# A minibinder against a putative ester cyclase from Cyanophyceae

Target sequence: MNNPGNKQIVMRFYEAFNDRNLDKLDRVLQSGWMIHPQLPGQGSALQKYKPIAAAFLAAFPDLQFKIEGTIAEDDTVAVRATIVGTQRGKWLGVAPTGQRIQIVAHDFHRIEAGQIAESWHLEDWLLGMQQMKATI

Starting binder: MDFAEFFLEIAEFINENPNPSYTELVDKIKELYGKDGDDDVEFDEFVWAILQAFQNLIRFDDQ

Here is the predicted structure of the unmutated complex.
């Protein structure tokens, strides 16, 4: 079954990155948003996630999430995405190399009351690491 | 130490200590990260990437 309302809500999460405006996440994510795996430290998941997301955008100024497909069922949206970008800042311990990355990101998002209440993330950073360390 | 080096060290840790708790894993990541710099965003980057990779092998006791 097609659920375009929930799919549109989830797309705004990726638009925050593509538009380089992470303040949009405050409208997309519930105040009690739960992220899996759980991030360490004190504070809400959003408070812990935004600095990491900002560092990500800074490391890859041309970062884009390319949505390859979405499936919505009940309150959940599954997203198959590709992350692309050129490394211009330090990321995961690697000094900027100017290399292009292209890696898979698979996410699940649970929608509640028009916002994302819970997310499950998996990104292929072993491949991303190889791509960043590749010679020009 | 970069992510690939962290990944291999964490895999070895889990081989030696199966099904560690979330706290045990984060403590191991802290040990490997060292005190050569601040642990703010850079530390959180490593934790995030490692947790994604190994989440099915650890215990999230408080959730």
């Amino acid at each position: 079954m097609n659920n375009p309302g929930n799919k549109q809500i989830v797309m705004r999460f990726y638009e925050a990155f593509n538009d380089r405006n992470l303040d949009k996440l405050d409208r997309v994510l519930q105040s009690g948003w739960m992220i899996h795996p759980q991030l360490p430290g004190q504070g809400s998941a959003l408070q812990k996630y935004k600095p990491i997301a900002a560092a990500f955008l800074a490391a890859f100024p041309d970062l884009q999430f390319k949505i390859e497909g979405t499936i919505a069922e009940d309150d959940t949206v599954a997203v198959r995405a590709t992350i692309v970008g050129t490394q211009r800042g330090k990321w995961l311990g690697v000094a900027p190399t100017g290399q292009r990355i292209q890696i898979v990101a698979h996410d699940f998002h649970r929608i509640e009351a028009g916002q994302i209440a819970e997310s499950w993330h998996l990104e292929d950073w072993l491949l991303g690491m190889q791509q960043m360390k590749a010679t020009i | 130490m970069d992510f690939a080096e962290f990944f291999l060290e964490i895999a070895e840790f889990i081989n030696e200590n199966p099904n560690p708790s979330y706290t045990e894993l984060v403590d191991k990541i802290k040990e490997l990260y060292g005190k050569d710099g601040d642990d703010d965003v850079e530390f959180d980057e490593f934790v995030w990437a490692i947790l994604q990779a190994f989440q099915n092998l650890i215990r999230f006791d408080d959730q």

All structures and binding outcomes here were predicted by computation, and none was tested by experiment.

## The third helix at the target's Pro37

The first step was p.Leu51Gln, at a binder leucine that rested on target Pro37. The predicted hold on the target became far looser, and the starting design remained the current lead. Gln51 could not be placed with confidence. A polar amide was probably a poor partner for the nonpolar proline ring.

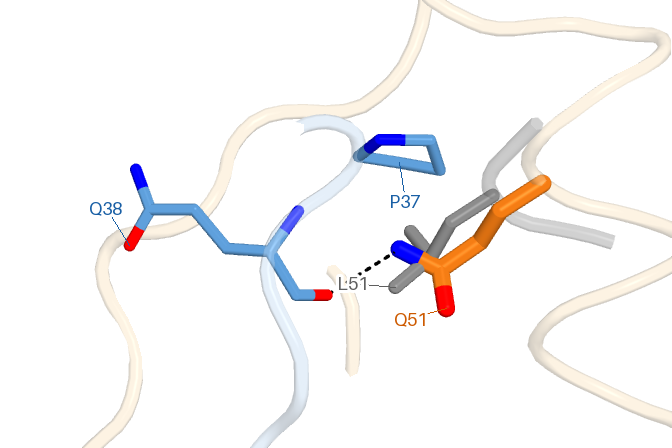
Close-up of p.Leu51Gln with target Pro37 and Gln38, showing the old side chain in gray, the new one in orange and target residues in blue. Dashes in these pictures mark polar contacts in a single prediction; a bond that most other predictions lack is treated as absent in the text.

The change p.Gln52Lys replaced a glutamine that touched target Pro37 and His121 and hydrogen-bonded to the Glu123 backbone. It left a weaker predicted binder and was dropped. No reliable pose emerged, but a longer, charged side chain may have been unable to reproduce the amide's fit.

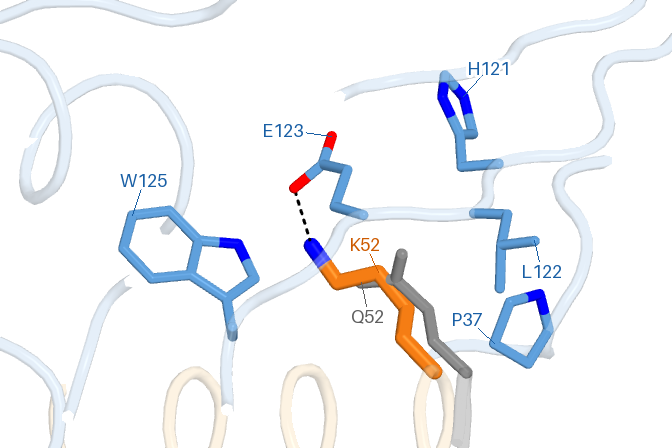
The p.Gln52Lys change with target Pro37, His121 and Glu123.

Next came p.Gln55Asp, at another binder residue lying against target Pro37. Affinity was estimated to be lower than the current lead's. Asp55 still touched Pro37, and binder Glu45 reached target Ile52, but binder Phe7 and Phe60 lost target Leu126 and Pro37, respectively. The short, charged side chain may have shifted how the binder sat.

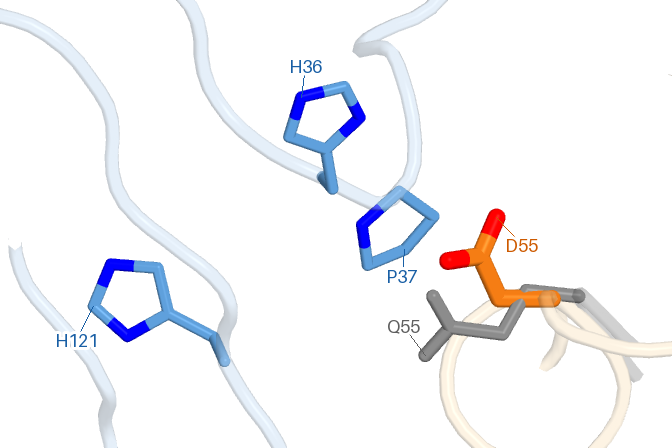
The p.Gln55Asp change with target His36, Pro37 and His121.

## Contacts across the binder's helices

In p.Leu8Asp + p.Tyr22Phe + p.Ala53His, only the tyrosine had been in steady contact, leaning on target Gln38 and Pro40 and hydrogen-bonding to the backbone of Gln38 and Leu39. The modelled hold tightened, and this variant became the current lead. Phe22 packed against all three residues without the hydrogen bonds, His53 reached target Leu126, and Asp8 made no lasting contact. Binder Gln52 also settled against target Glu123. Broader packing may have helped, though no single change could be credited.

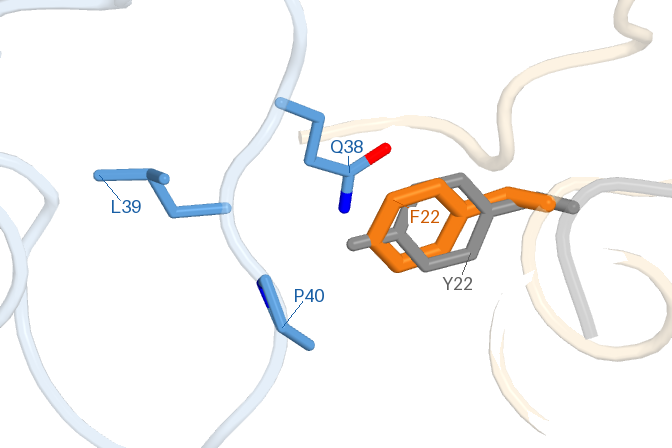
The p.Tyr22Phe change with target Gln38, Leu39 and Pro40.

The step p.Glu42Ile + p.Leu51Ile + p.Gln55Lys altered a salt bridge to target Lys90 and both flanking contacts with Pro37; in the current lead, Gln55 also hydrogen-bonded to the target's His121 backbone. The result was a much weaker predicted binder, with no dependable pose. Losing the charge pair, branching at position 51 or adding a charge at 55 could each have contributed.

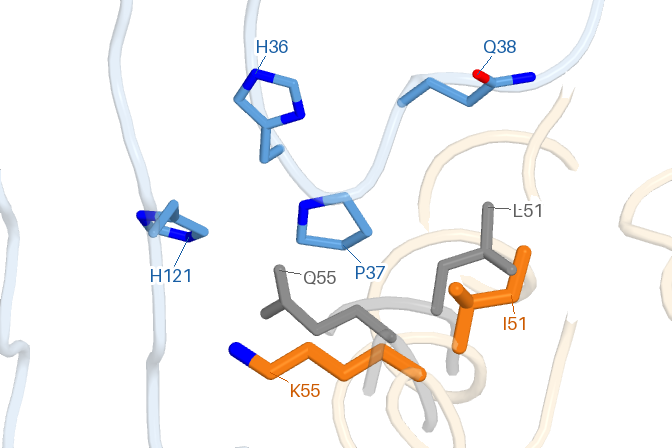
The p.Leu51Ile and p.Gln55Lys changes with target His36, Pro37, Gln38 and His121.

The change p.Glu45Gln neutralized a glutamate that lay on target Trp91 and hydrogen-bonded to the Leu92 backbone. Estimated affinity stayed close to that of the current lead, which was retained. Gln45 made both contacts, suggesting that shape and hydrogen bonding mattered here more than charge.

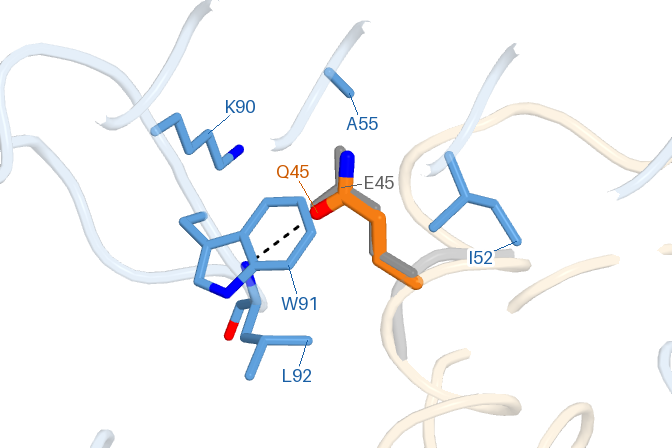
The p.Glu45Gln change with target Lys90, Trp91 and Leu92.

## The second helix

The step p.Asp27Glu lengthened a binder residue that had no regular contact with the target. The computed hold was about the same, and the change was not adopted. Glu27 also stayed clear of the target, so the extra methylene presumably had nothing to act on.

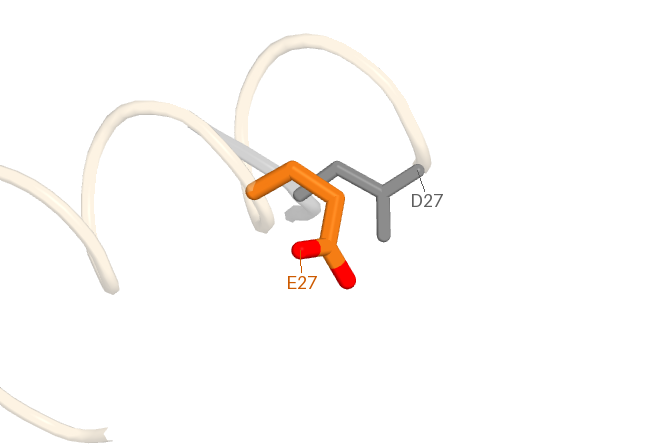
The p.Asp27Glu change, with no target residue near enough to draw.

Beside it, p.Val26Ser replaced a valine that packed against target Pro40. This made a weaker predicted binder, and the valine stayed. Ser26 lost the contact, probably being too small and polar to cover the proline.

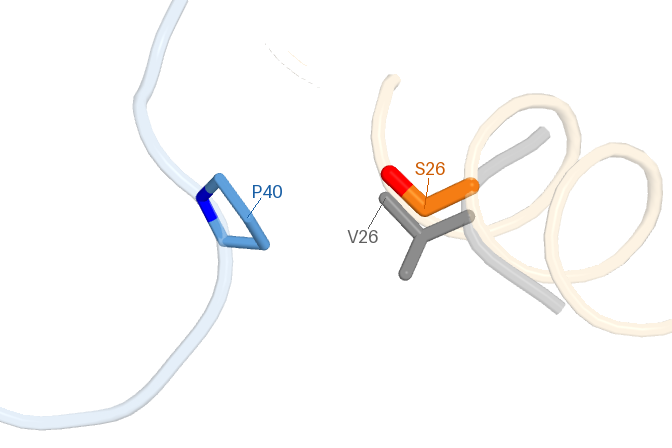
The p.Val26Ser change with target Pro40.

## The third helix and the loop before it

The change p.Gln52Glu returned to the binder glutamine, which now touched target Pro37, His121, Leu122 and Glu123 and retained its backbone hydrogen bond. Estimated affinity fell far below the current lead's, and the pose was uncertain. Glutamate keeps the shape but lacks the amide's hydrogen-bond donor, and it might have been repelled by target Glu123. Since lysine had also fared poorly, the site appeared to prefer a neutral amide to either charge.

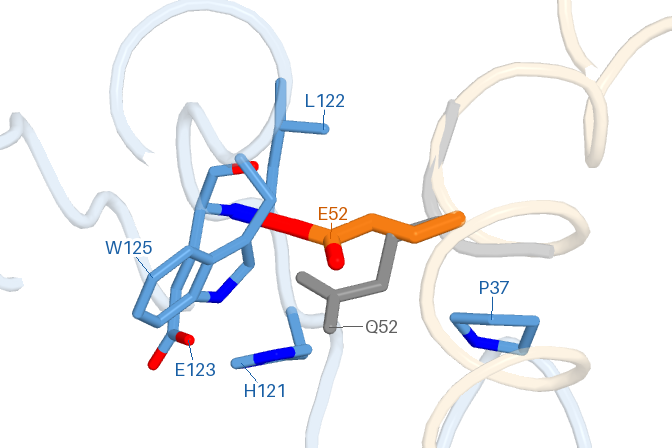
The p.Gln52Glu change with target Pro37, His121, Leu122 and Glu123.

With p.Asp44Met, the residue replaced had touched only target Ile52. The predicted hold grew tighter, and the variant became the current lead. Met44 spanned target Leu39, Pro40 and Ile52, while binder Asp38 picked up target Gly41. A long, flexible, nonpolar side chain likely suited this hydrophobic patch better than a short carboxylate.

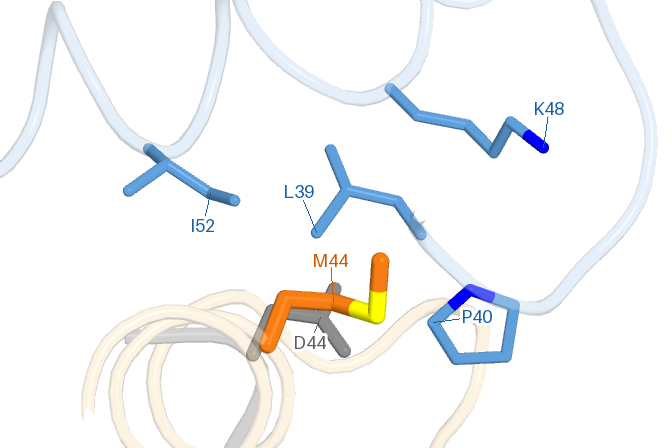
The p.Asp44Met change with target Leu39, Pro40 and Ile52.

The neighboring p.Glu45Met removed the glutamate that met target Trp91 and the Leu92 backbone. It yielded a weaker modelled binder and was set aside. Met45 touched both residues but made no hydrogen bond. Nearby contacts also shifted, with binder Met44 trading target Leu39 for Lys48. Given that glutamine had been tolerated, the missing hydrogen bond was the likely cost.

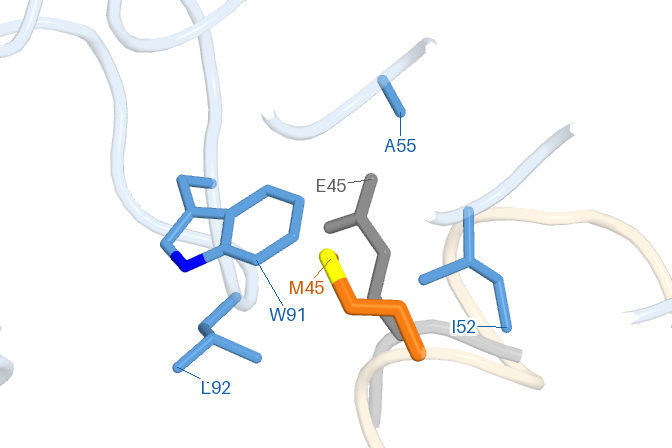
The p.Glu45Met change with target Trp91 and Leu92.

The step p.Asp36Pro altered a binder loop residue with no steady target contact. Affinity was estimated to exceed the current lead's, and the proline was carried forward. Pro36 made no contact either, and binder Asp38 lost target Gly41, so the contacts did not explain the gain. Proline restricts backbone motion and may have steadied the loop.

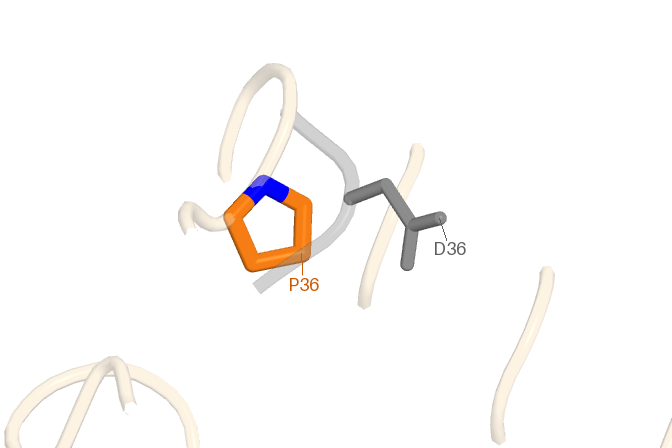
The p.Asp36Pro change, with no target residue close enough to show.

The change p.Trp48Leu shrank a side chain that touched target Ile35, Pro37, Leu39, Tyr49, Ile52 and His121. The computed hold loosened, and the tryptophan was kept. Leu48 no longer reached Ile35 or His121. Binder Glu45 lost its hydrogen bond to the Leu92 backbone, and Gln52 lost one to target Glu123. The broad indole probably both filled this site and positioned the helix for its neighbors.

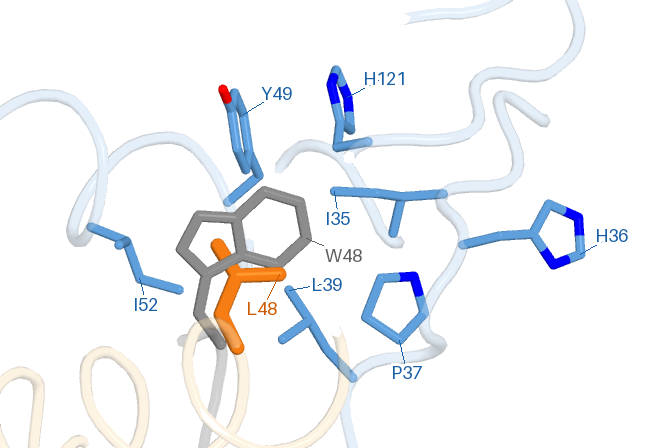
The p.Trp48Leu change with target Ile35, Pro37, Leu39, Tyr49, Ile52 and His121.

## The target's loops at Pro37 and Lys90

In p.Met44Val + p.Leu51Asp + p.Gln55Met, the methionine had covered target Leu39, Pro40 and Ile52, and the other two residues had touched Pro37. The variant was a far weaker predicted binder and could not be posed reliably. A carboxylate against Pro37 was a plausible cause, given the earlier result with Gln51, but the shorter Val44 or the new Met55 could also have been responsible.

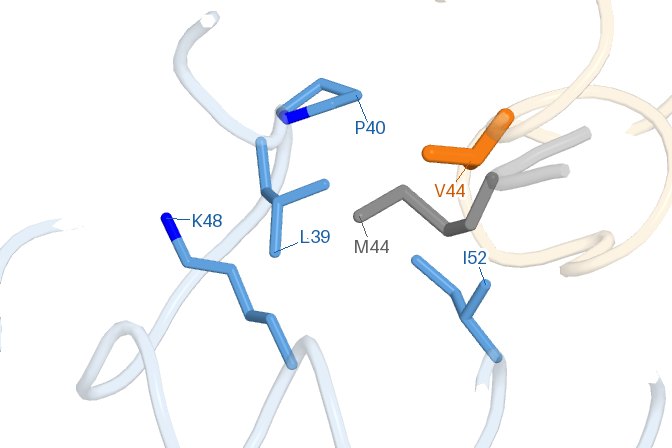
The p.Met44Val change with target Leu39, Pro40 and Ile52.

The step p.Phe22Val + p.Ala49Tyr + p.Leu51Trp replaced residues resting on target Gln38 and Pro40, on Leu92, and on Pro37, respectively. Estimated affinity was much lower than the current lead's. Val22 lost contact, whereas Tyr49 added target Trp125 and Trp51 added Gln38 and Pro40. Binder Phe60 also gained contacts, but Gln52 gave up packing and a hydrogen bond with target Glu123. The larger rings may have displaced the helix, although their effects could not be separated from the loss of Phe22.

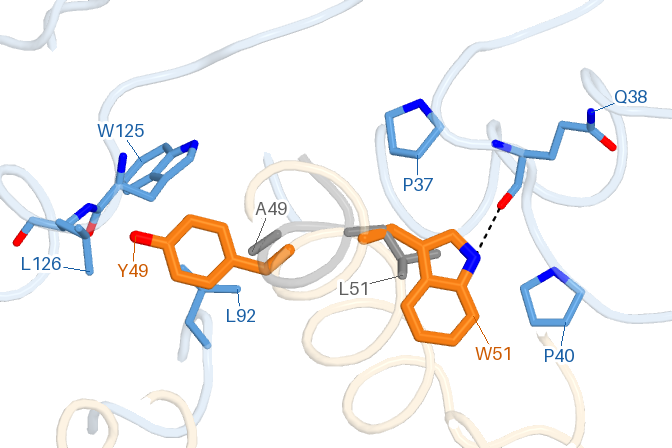
The p.Ala49Tyr and p.Leu51Trp changes with target Pro37, Gln38, Pro40, Leu92 and Trp125.

The change p.Glu42Leu replaced the glutamate paired with target Lys90. The modelled hold became much looser, and the current lead stood. Leu42 only grazed target Lys90 and Gly93, and binder Gln52 lost a hydrogen bond to Glu123. The salt bridge probably anchored this end of the helix, a reading consistent with the earlier variant containing Ile42.

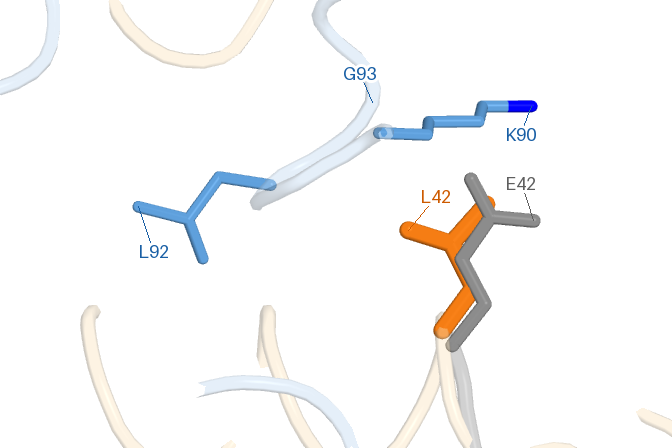
The p.Glu42Leu change with target Lys90, Leu92 and Gly93.

## The interface as a whole

The best design carried p.Leu8Asp + p.Tyr22Phe + p.Asp36Pro + p.Asp44Met + p.Ala53His. It was predicted to bind far better than the starting design, with a confidently modelled interface.

Final binder: MDFAEFFDEIAEFINENPNPSFTELVDKIKELYGKPGDDDVEFMEFVWAILQHFQNLIRFDDQ

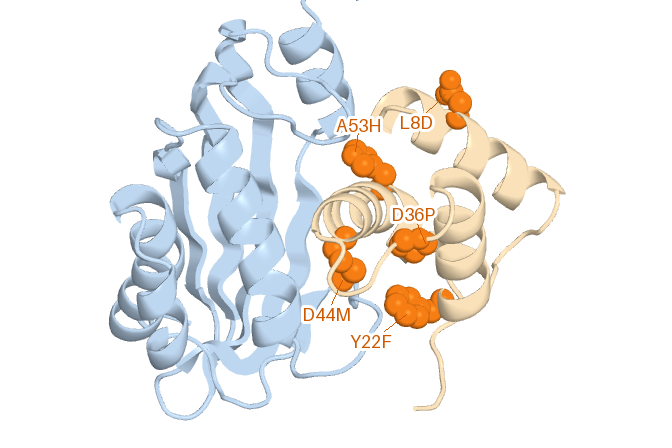
The whole final complex, with the target in pale blue, the binder in pale orange and side chains differing from the start as orange spheres.

The predictions favored a nonpolar center on the binder's third helix: a large aromatic at 48, a long hydrophobic side chain at 44, and leucine at 51 against target Pro37. Val26 and Phe22 supported it at target Pro40. Binder Phe3, Phe7 and His53 met target Leu126, though their individual contributions were never isolated.

Around that center, the models preferred specific polar partners: an acid at binder position 42 for target Lys90, glutamate or glutamine at 45 for the Leu92 backbone, and glutamine at 52 for Glu123. Glutamine at 55 and proline at loop position 36 were also favored.

The predictions argued against polar replacements at 26 or 51, either charge at 52, aspartate at 55, a smaller side chain at 48, and hydrophobic replacements at 42 or 45. Added nonpolar contact appeared most useful when it left the salt bridge and hydrogen bonds of the third helix intact.